# Editing an antibody against a uroporphyrinogen III synthase domain protein

The starting design is an antibody Fv that sits across the N-terminus, strands and a helix end of its target, a tetrapyrrole biosynthesis uroporphyrinogen III synthase domain-containing protein. All structures and binding outcomes here come from computation, and none has been measured.

Target: MKRILWLSQHRPLSRQIAELRWIFGEVEVLQDVNPFSSAEDIVQRVRDGGYDETVVVAPLSVIAKLCELGLRPLWAEMEQVVRRGEADVAARGRFYRFVKFRRIKAVRLEFEELG

Starting design: VH: EVKLEESGGGLVQPGGSMKLSCAASGFDIDDHRMDWVRQSPEKGLEWVAEIRGKDSFRAIHYAESVKGRFTVSRDDSKSSVYLQMNSLRAEDTGIYYCSGDNFQYWGQGTLVTVSA VL: QVVLTQSPGIMSASPGEKVTITCSASSSVDSIYWFQQKPGTSPKLWIYSTDLLLSGVPARFRGSGSGTSYSLTISRMEAEDAATYYCQQYGSTPTTFGGGTKLEIK

The two are predicted to dock like this:
């Protein structure tokens, strides 16, 4: 049984709840719509709230820091679709469909020197 | 079948030390929160300590009544959780349960008696 | 920390009687969990996330509530329901339990 922090302004879709139940069995999904100021803010919420998993919508830099701090957040993969009838969510005149959850284990950059 | 089995309890004098063990089978504890909970007639169920899974920083928290005296640890390769208890007091007397997966699984408990 | 106060501390009910046990939190919580314990056995998770029954828990049990006020209800008491019931929260650190309600059969 998992207690899952849903750190997003968007409510979890029924399909997303069903996917989490498929992955983890019994789940409790708790939405937190409050803005976060940093990765450390998110970490504090996870520690204080007793969450086992965190679904996050955040900039790549925040996700990278979360992974460095050891969180390994869940990310909802979305794909753009053409028709409203195919979509789970509409935003800014575009339609999106939920694909699946992924765990982000790390964010790595590889560099090549110029010159 | 999930099974949690506590061991290491017994009689100890005030100020003494004792280490409890919890062995898990049928359950991969690596990704799961594990807890110690004790029970006495005077206080009922009292949470003692938690140790979080790897996806929650392996964070550790203690009840205020045991902070500084008790240390929880885990060895995921042995599917085991431990509770080191130091500076024991009479009020630490009780049955100590190991609990897993957000209190879904419980062992049968091990009795700790702190008496002069 | 969140203090959970259970009421009543002890009660008796006849077979078929409706039973209600309450759990009051000192500050708002997002969920309450209920445990059943019979003498000589470990606590068993009975109701999780306020109102969801564990597999094998009889349908006569119901959990409800929000904020600071929660309850466990048995629609018709049966002899096997005699036990001590504890409420719990672990959504706010530290984890805390209620003092328990001992439910006896008349």
């Amino acid at each position: 049984m998992k207690r899952i922090l849903w750190l997003s302004q968007h409510r979890p879709l029924s399909r997303q709840i069903a996917e989490l139940r498929w992955i983890f069995g019994e789940v409790e999904v708790l939405q937190d719509v409050n803005p976060f100021s940093s990765a450390e803010d998110i970490v504090q919420r996870v520690r204080d709230g007793g969450y086992d998993e965190t679904v996050v919508v955040a900039p790549l830099s925040v996700i990278a820091k979360l992974c460095e701090l050891g969180l390994r957040p869940l990310w909802a993969e979305m794909e753009q679709v053409v028709r409203r009838g195919e979509a789970d969510v509409a935003a800014r005149g575009r339609f999106y469909r939920f694909v699946k959850f992924r765990r982000i284990k790390a964010v790595r950059l590889e560099f090549e020197e110029l010159g | 079948e999930v099974k949690l089995e506590e061991s290491g309890g017994g009689l100890v004098q005030p100020g003494g030390s004792m280490k409890l063990s919890c062995a898990a089978s049928g359950f991969d504890i690596d990704d799961h929160r594990m807890d110690w909970v004790r029970q006495s007639p005077e206080k009922g169920l009292e949470w003692v300590a938690e140790i979080r899974g790897k996806d929650s920083f392996r964070a550790i928290h203690y009840a205020e009544s045991v902070k500084g005296r008790f240390t929880v640890s885990r060895d995921d390769s042995k599917s085991s959780v431990y509770l080191q208890m130091n500076s024991l007091r009479a009020e630490d007397t009780g049955i100590y349960y190991c609990s897993g997966d957000n209190f879904q699984y419980w062992g049968q408990g091990t009795l700790v008696t702190v008496s002069a | 920390q969140v203090v959970l106060t259970q009421s009543p501390g002890i009660m008796s009910a006849s077979p078929g009687e409706k039973v209600t046990i309450t759990c009051s939190a000192s500050s708002s919580v997002d969920s309450i969990y209920w445990f059943q314990q019979k003498p000589g056995t470990s606590p068993k998770l009975w109701i999780y996330s306020t109102d969801l029954l564990l597999s094998g828990v009889p349908a006569r049990f119901r959990g409800s509530g929000s904020g600071t006020s929660y309850s466990l209800t048995i629609s018709r008491m049966e002899a096997e329901d005699a036990a001590t019931y504890y409420c719990q929260q672990y959504g706010s650190t530290p984890t805390t339990f209620g003092g328990g309600t001992k439910l006896e059969i008349k």

Binder residues carry H: for the heavy chain or L: for the light, and target residues have no prefix. Numbering is sequential along each chain.

CDR-H3 hydrogen-bonds to the M1 backbone and D52, while CDR-H2 lies along V46, R47 and G50 to D52. The light chain meets R3 and the acidic E26 and E28, and its CDR-L3 reaches R47 and D48. Each variant is built from, and compared with, the best design so far, called the incumbent.

## 1. What do H:N102H and L:T95R do?

Together they are predicted to boost binding, and both carry forward. In CDR-H3, histidine trades asparagine's hydrogen bonds to M1 and D52 for ring contact with M1 and R3. In CDR-L3, threonine had no lasting contact, whereas arginine reaches the backbone of R47 and D48, plausibly suiting the exposed carbonyls at a helix end. H:R52 also shifts to form a salt bridge with D52. Neither edit can take sole credit.

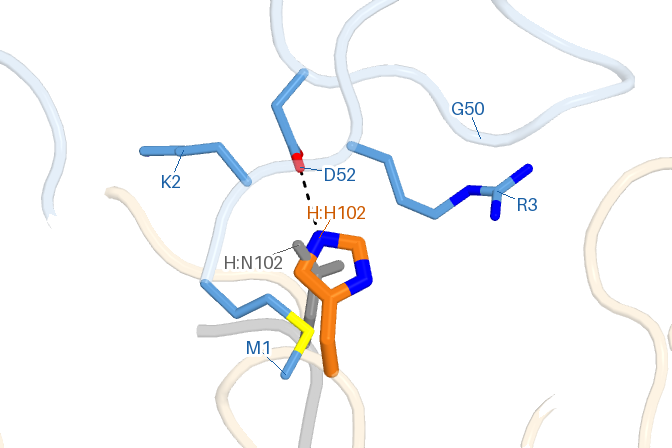
H:N102H near M1, R3 and D52, with the old side chain gray, the new one orange and target residues blue. Throughout, dashed lines are the polar contacts of just the one model drawn; the description keeps to bonds found in a majority of the models.

## 2. How do L:G91H and L:R95Y fare?

The pair is predicted to diminish binding, so the incumbent stays. Histidine, like glycine, only grazes the target from CDR-L3. Tyrosine loses arginine's backbone hydrogen bonds to R47 and D48, and H:R52 loses its salt bridge. Those polar losses may explain the result.

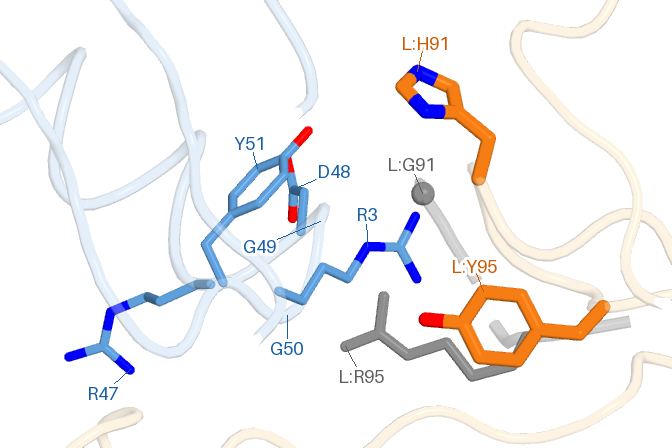
L:G91H and L:R95Y beside R3, R47, D48 and G49.

## 3. What follows from L:Y48R and L:R95H?

Predicted binding diminishes sharply, and the variant is dropped. The framework tyrosine had rested against M1, and the arginine had bonded to the helix end. Losing an aromatic surface or shortening that reach could each hurt, but the model finds no reliable placement from which to judge.

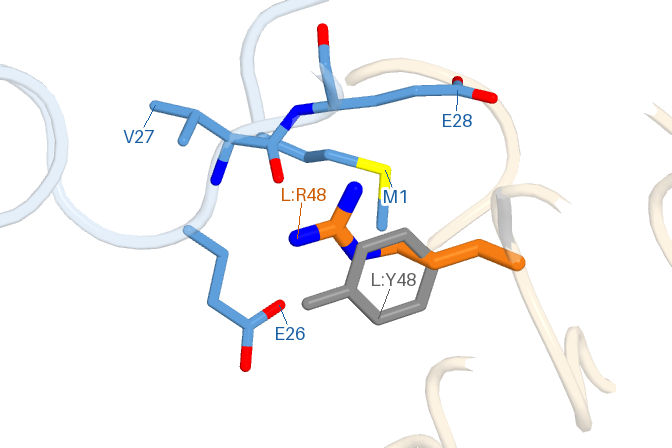
L:Y48R near M1, E26 and E28, with the variant laid onto the earlier pose.

## 4. What about H:D101N with L:S49I?

This variant is predicted to diminish binding greatly and is set aside. H:D101 had hydrogen-bonded to the M1 backbone, and L:S49, in CDR-L2, to E28. Asparagine removes a charge, while isoleucine puts a bulky nonpolar group beside a carboxylate. With no dependable pose, either remains a possible cause.

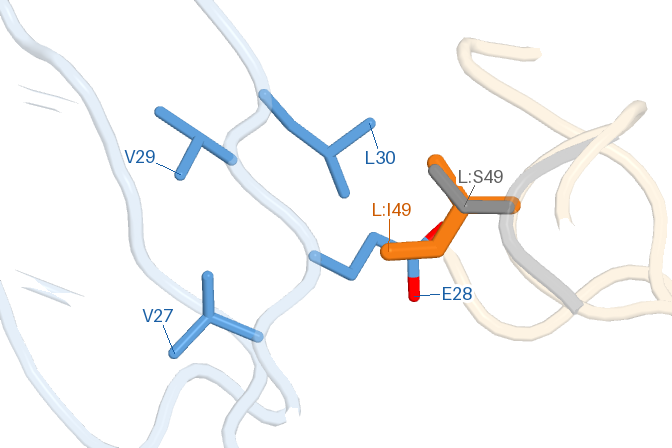
L:S49I near E28 and L30, with the variant laid onto the earlier pose.

## 5. What does L:D30L do alone?

Predicted binding is essentially unchanged, and the incumbent stands. The CDR-L1 aspartate had a salt bridge to R3, a hydrogen bond to Y51 and contact with target L30. Leucine merely brushes the area, so those polar links appear dispensable, perhaps because water competes for them.

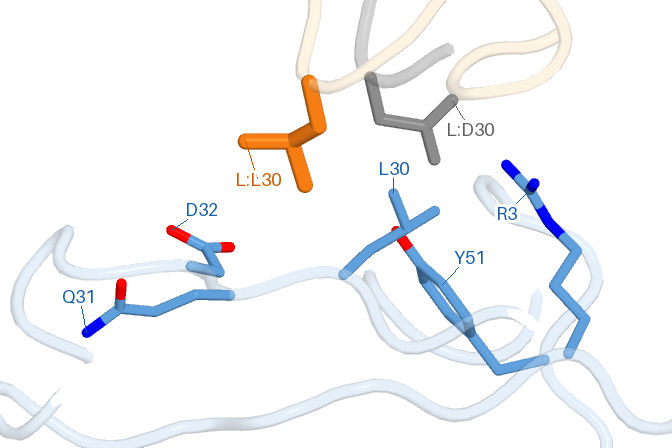
L:D30L beside target R3, L30 and Y51.

## 6. How does H:R52G combine with H:F57W?

The combination is predicted to diminish binding steeply and is discarded. Glycine cannot make arginine's salt bridge to D52 or its hydrogen bond to the Y51 backbone. Tryptophan enlarges the ring that lay against G70. The complex cannot be placed with confidence, so blame within CDR-H2 is uncertain.

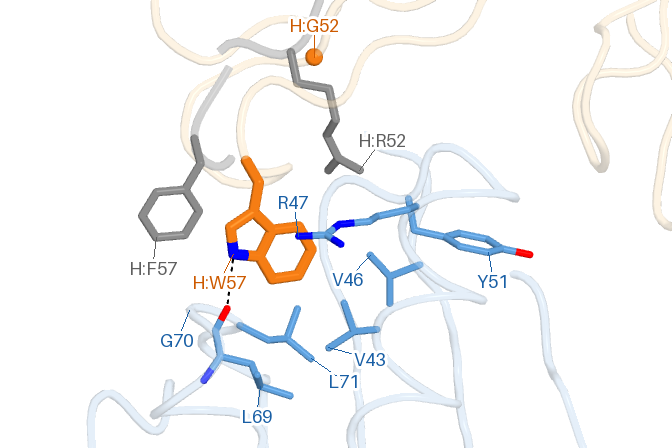
H:R52G and H:F57W near V46, Y51 and G70.

## 7. What happens with L:Y90L?

This edit is predicted to boost binding and joins the incumbent. The CDR-L3 tyrosine touched R3 and G50, and leucine keeps only R3. A smaller nonpolar side chain may fit better along the hydrocarbon part of that arginine, although no new contact accounts for the gain.

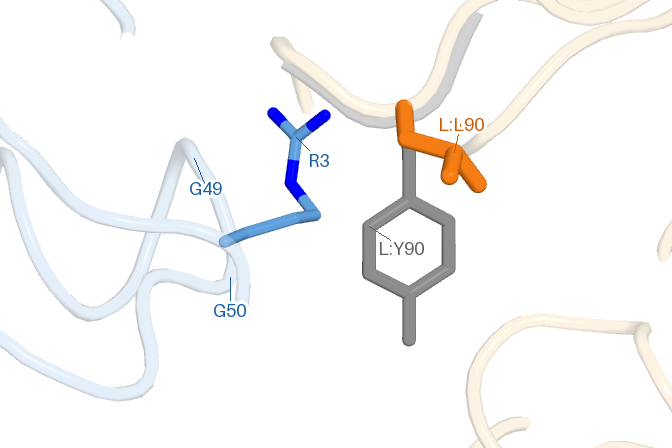
L:Y90L beside R3, G49 and G50.

## 8. What is the effect of H:F57G and L:L90R?

They are predicted to diminish binding and are not kept. Glycine gives up the G70 contact, and the antibody adopts a different pose, with L:R90 forming a salt bridge to E19 and lying against W22. A positive charge beside R3 may have disfavored the original arrangement.

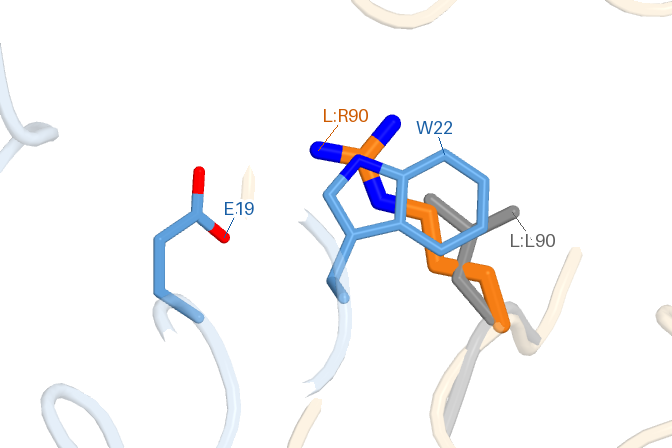
L:L90R near E19 and W22, with the old binder laid onto the new pose.

## 9. What if L:D30L accompanies L:L90R?

The model predicts greatly diminished binding, leaving the incumbent in place. No trustworthy pose emerges. The edits remove an acid that paired with R3 and put a positive charge where leucine touched it. Since L:D30L was tolerated earlier, suspicion falls on the arginine.

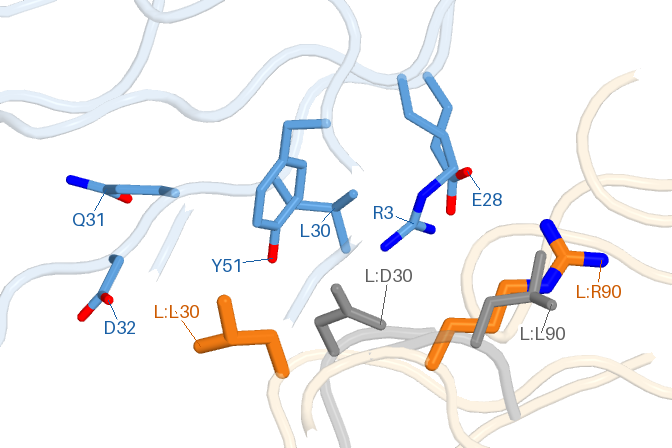
L:D30L and L:L90R near target R3, E28 and L30.

## 10. Where do H:D101P and L:Y33H lead?

They are predicted to diminish binding severely, and neither is retained. H:D101 had only light contact with M1 in this incumbent, but proline could reshape CDR-H3. In CDR-L1, the shorter histidine may miss tyrosine's hydrogen bond and contact with E28. The pose is too uncertain to test either idea.

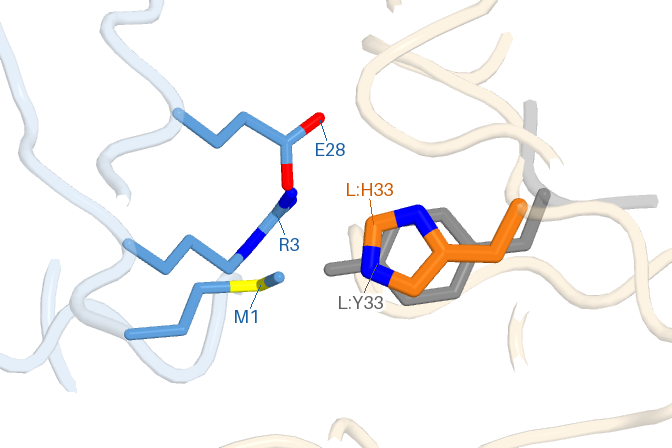
L:Y33H near M1, R3 and E28.

## 11. How do H:F57L and L:S49G compare?

Predicted binding stays about level, so the incumbent remains. Leucine extends phenylalanine's G70 contact to V43, V46, R47 and L71, a largely nonpolar patch. Glycine loses serine's hydrogen bond to E28. A gain may offset a loss, or both edits may matter little.

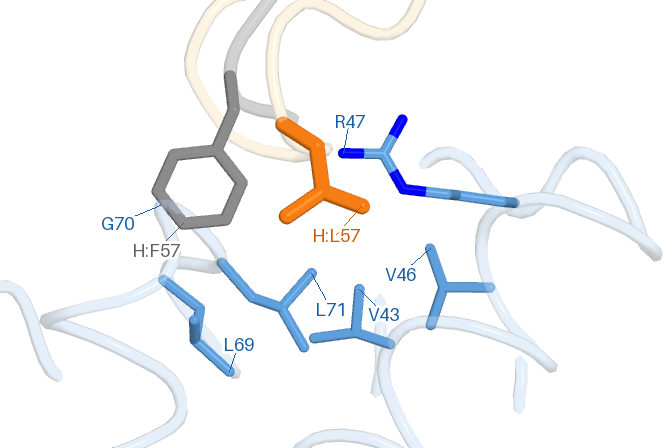
H:F57L near V43, V46, G70 and L71, with the old binder laid onto the new pose.

## 12. What comes of L:D30L with L:T93L?

The pair is predicted to boost binding and carries forward. L:L30 gives up aspartate's links to R3 and Y51 but rests against target L30, a natural nonpolar match. In CDR-L3, L:L93 lies against D48, which threonine scarcely reached. L:Y33 also gains contact with M1. The earlier neutral result for L:D30L hints that L:T93L matters, though the background has since changed.

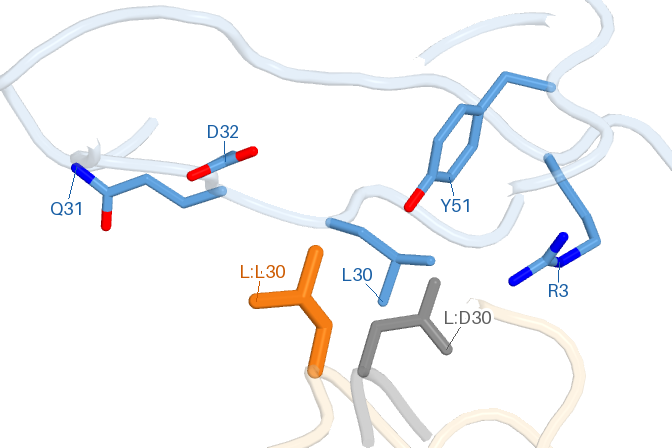
L:D30L beside target R3, L30 and Y51.

## 13. What do H:H102S and L:L93S change?

Binding is predicted to diminish, and the incumbent holds. Histidine had touched M1 and R3 and, in this incumbent, hydrogen-bonded to D52, whereas serine hardly meets the target. L:S93 exchanges leucine's contact with D48 for a backbone hydrogen bond. The smaller side chains probably leave too little surface in contact.

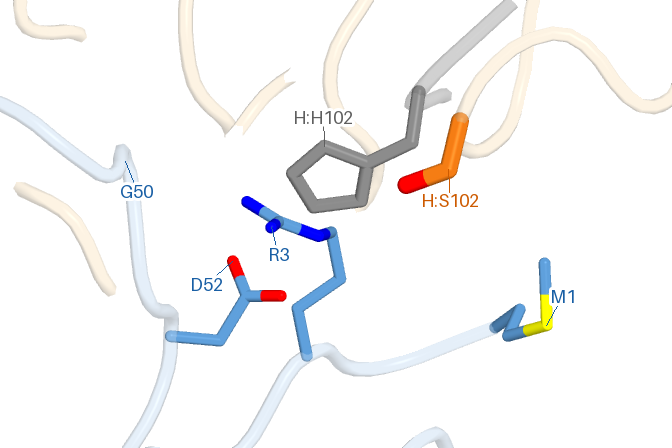
H:H102S beside M1, R3 and D52.

## 14. What results from H:S56F and L:G91N?

These edits are predicted to boost binding, and both enter the incumbent. In CDR-H2, phenylalanine lies against D52, where serine had no persistent contact. Asparagine, like glycine, only skims D48 and G49. Elsewhere, H:H61 meets R47, L:Y33 hydrogen-bonds to R3, and H:R33 no longer sits close to R3's like charge. The benefit may therefore be partly indirect, and cannot be assigned to one edit.

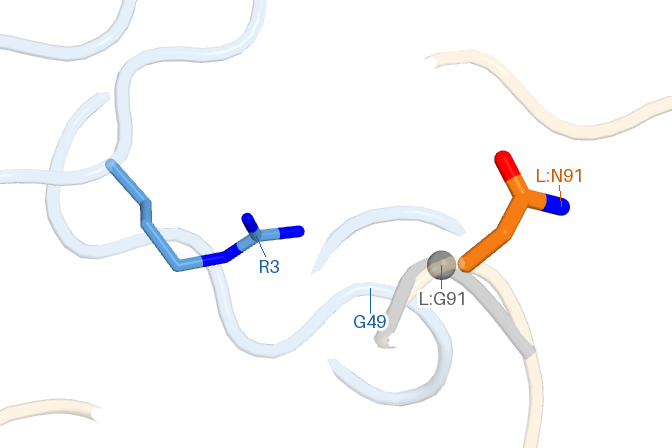
L:G91N near R3 and G49.

## 15. How does L:N91T fare by itself?

It is predicted to diminish binding, so asparagine stays. Both side chains make only glancing contact around D48 and G49, which explains little. H:R33 does return to the vicinity of R3, suggesting that this position influences how the neighboring charges sit.

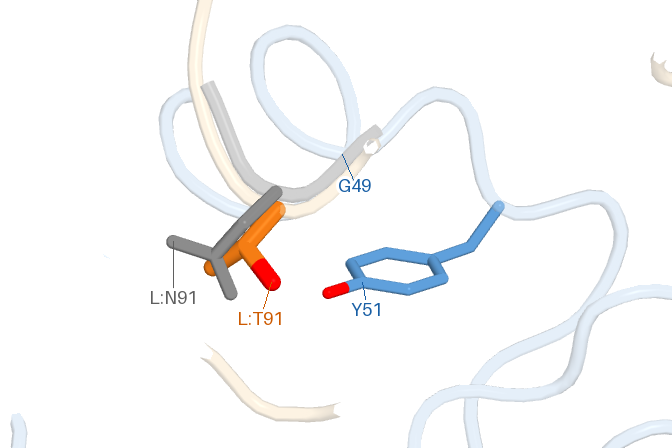
L:N91T near G49 and Y51.

## 16. What does H:H102D do?

Predicted binding diminishes, and histidine is kept. Aspartate still touches M1 and R3, but loses the hydrogen bond to D52 and brings a negative charge near E28. L:Y48 also loses its hydrogen bond to E26. Despite the nearby R3, this site seems too acidic for another carboxylate.

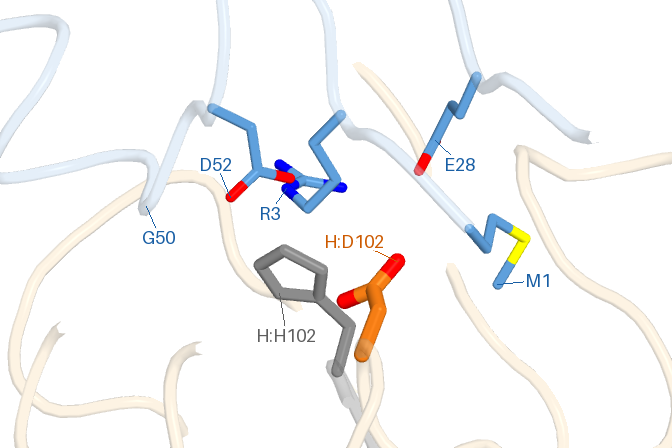
H:H102D among M1, R3, E28 and D52.

## What this target wants from a binder

The best design overall is variant 14, which carries H:S56F, H:N102H, L:D30L, L:Y90L, L:G91N, L:T93L and L:T95R. It has a confidently modelled interface and is predicted to bind far better than the start.

Final design: VH: EVKLEESGGGLVQPGGSMKLSCAASGFDIDDHRMDWVRQSPEKGLEWVAEIRGKDFFRAIHYAESVKGRFTVSRDDSKSSVYLQMNSLRAEDTGIYYCSGDHFQYWGQGTLVTVSA VL: QVVLTQSPGIMSASPGEKVTITCSASSSVLSIYWFQQKPGTSPKLWIYSTDLLLSGVPARFRGSGSGTSYSLTISRMEAEDAATYYCQQLNSLPRTFGGGTKLEIK

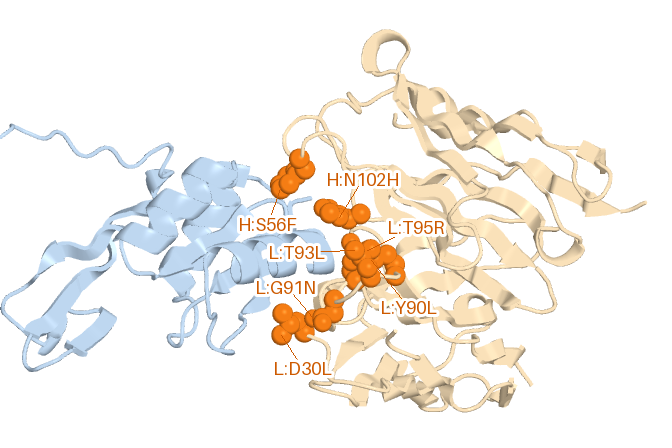
The whole final complex, with the target pale blue, the binder pale orange and side chains that differ from the start as orange spheres.

Around M1 and R3, the predictions favor uncharged contact from H:H102 and L:L90, with H:D101 bonding to the M1 backbone. The acidic E26 and E28 are met by hydroxyl groups from L:S31, L:Y33, L:Y48 and L:S49, although the last was replaced in one variant without a net loss. Arginines suit D52 (H:R52) and the backbone at R47 and D48 (L:R95). Nonpolar side chains at H:F56, L:L30 and L:L93 cover D52, target L30 and D48, respectively.

Single edits give the clearest guidance, favoring leucine over tyrosine at L:90, asparagine over threonine at L:91 and histidine over aspartate at H:102. On the weaker evidence of paired edits, the predictions also argue against putting a positive charge at L:90, removing H:R52 or L:R95, or replacing the tyrosines L:Y33 and L:Y48.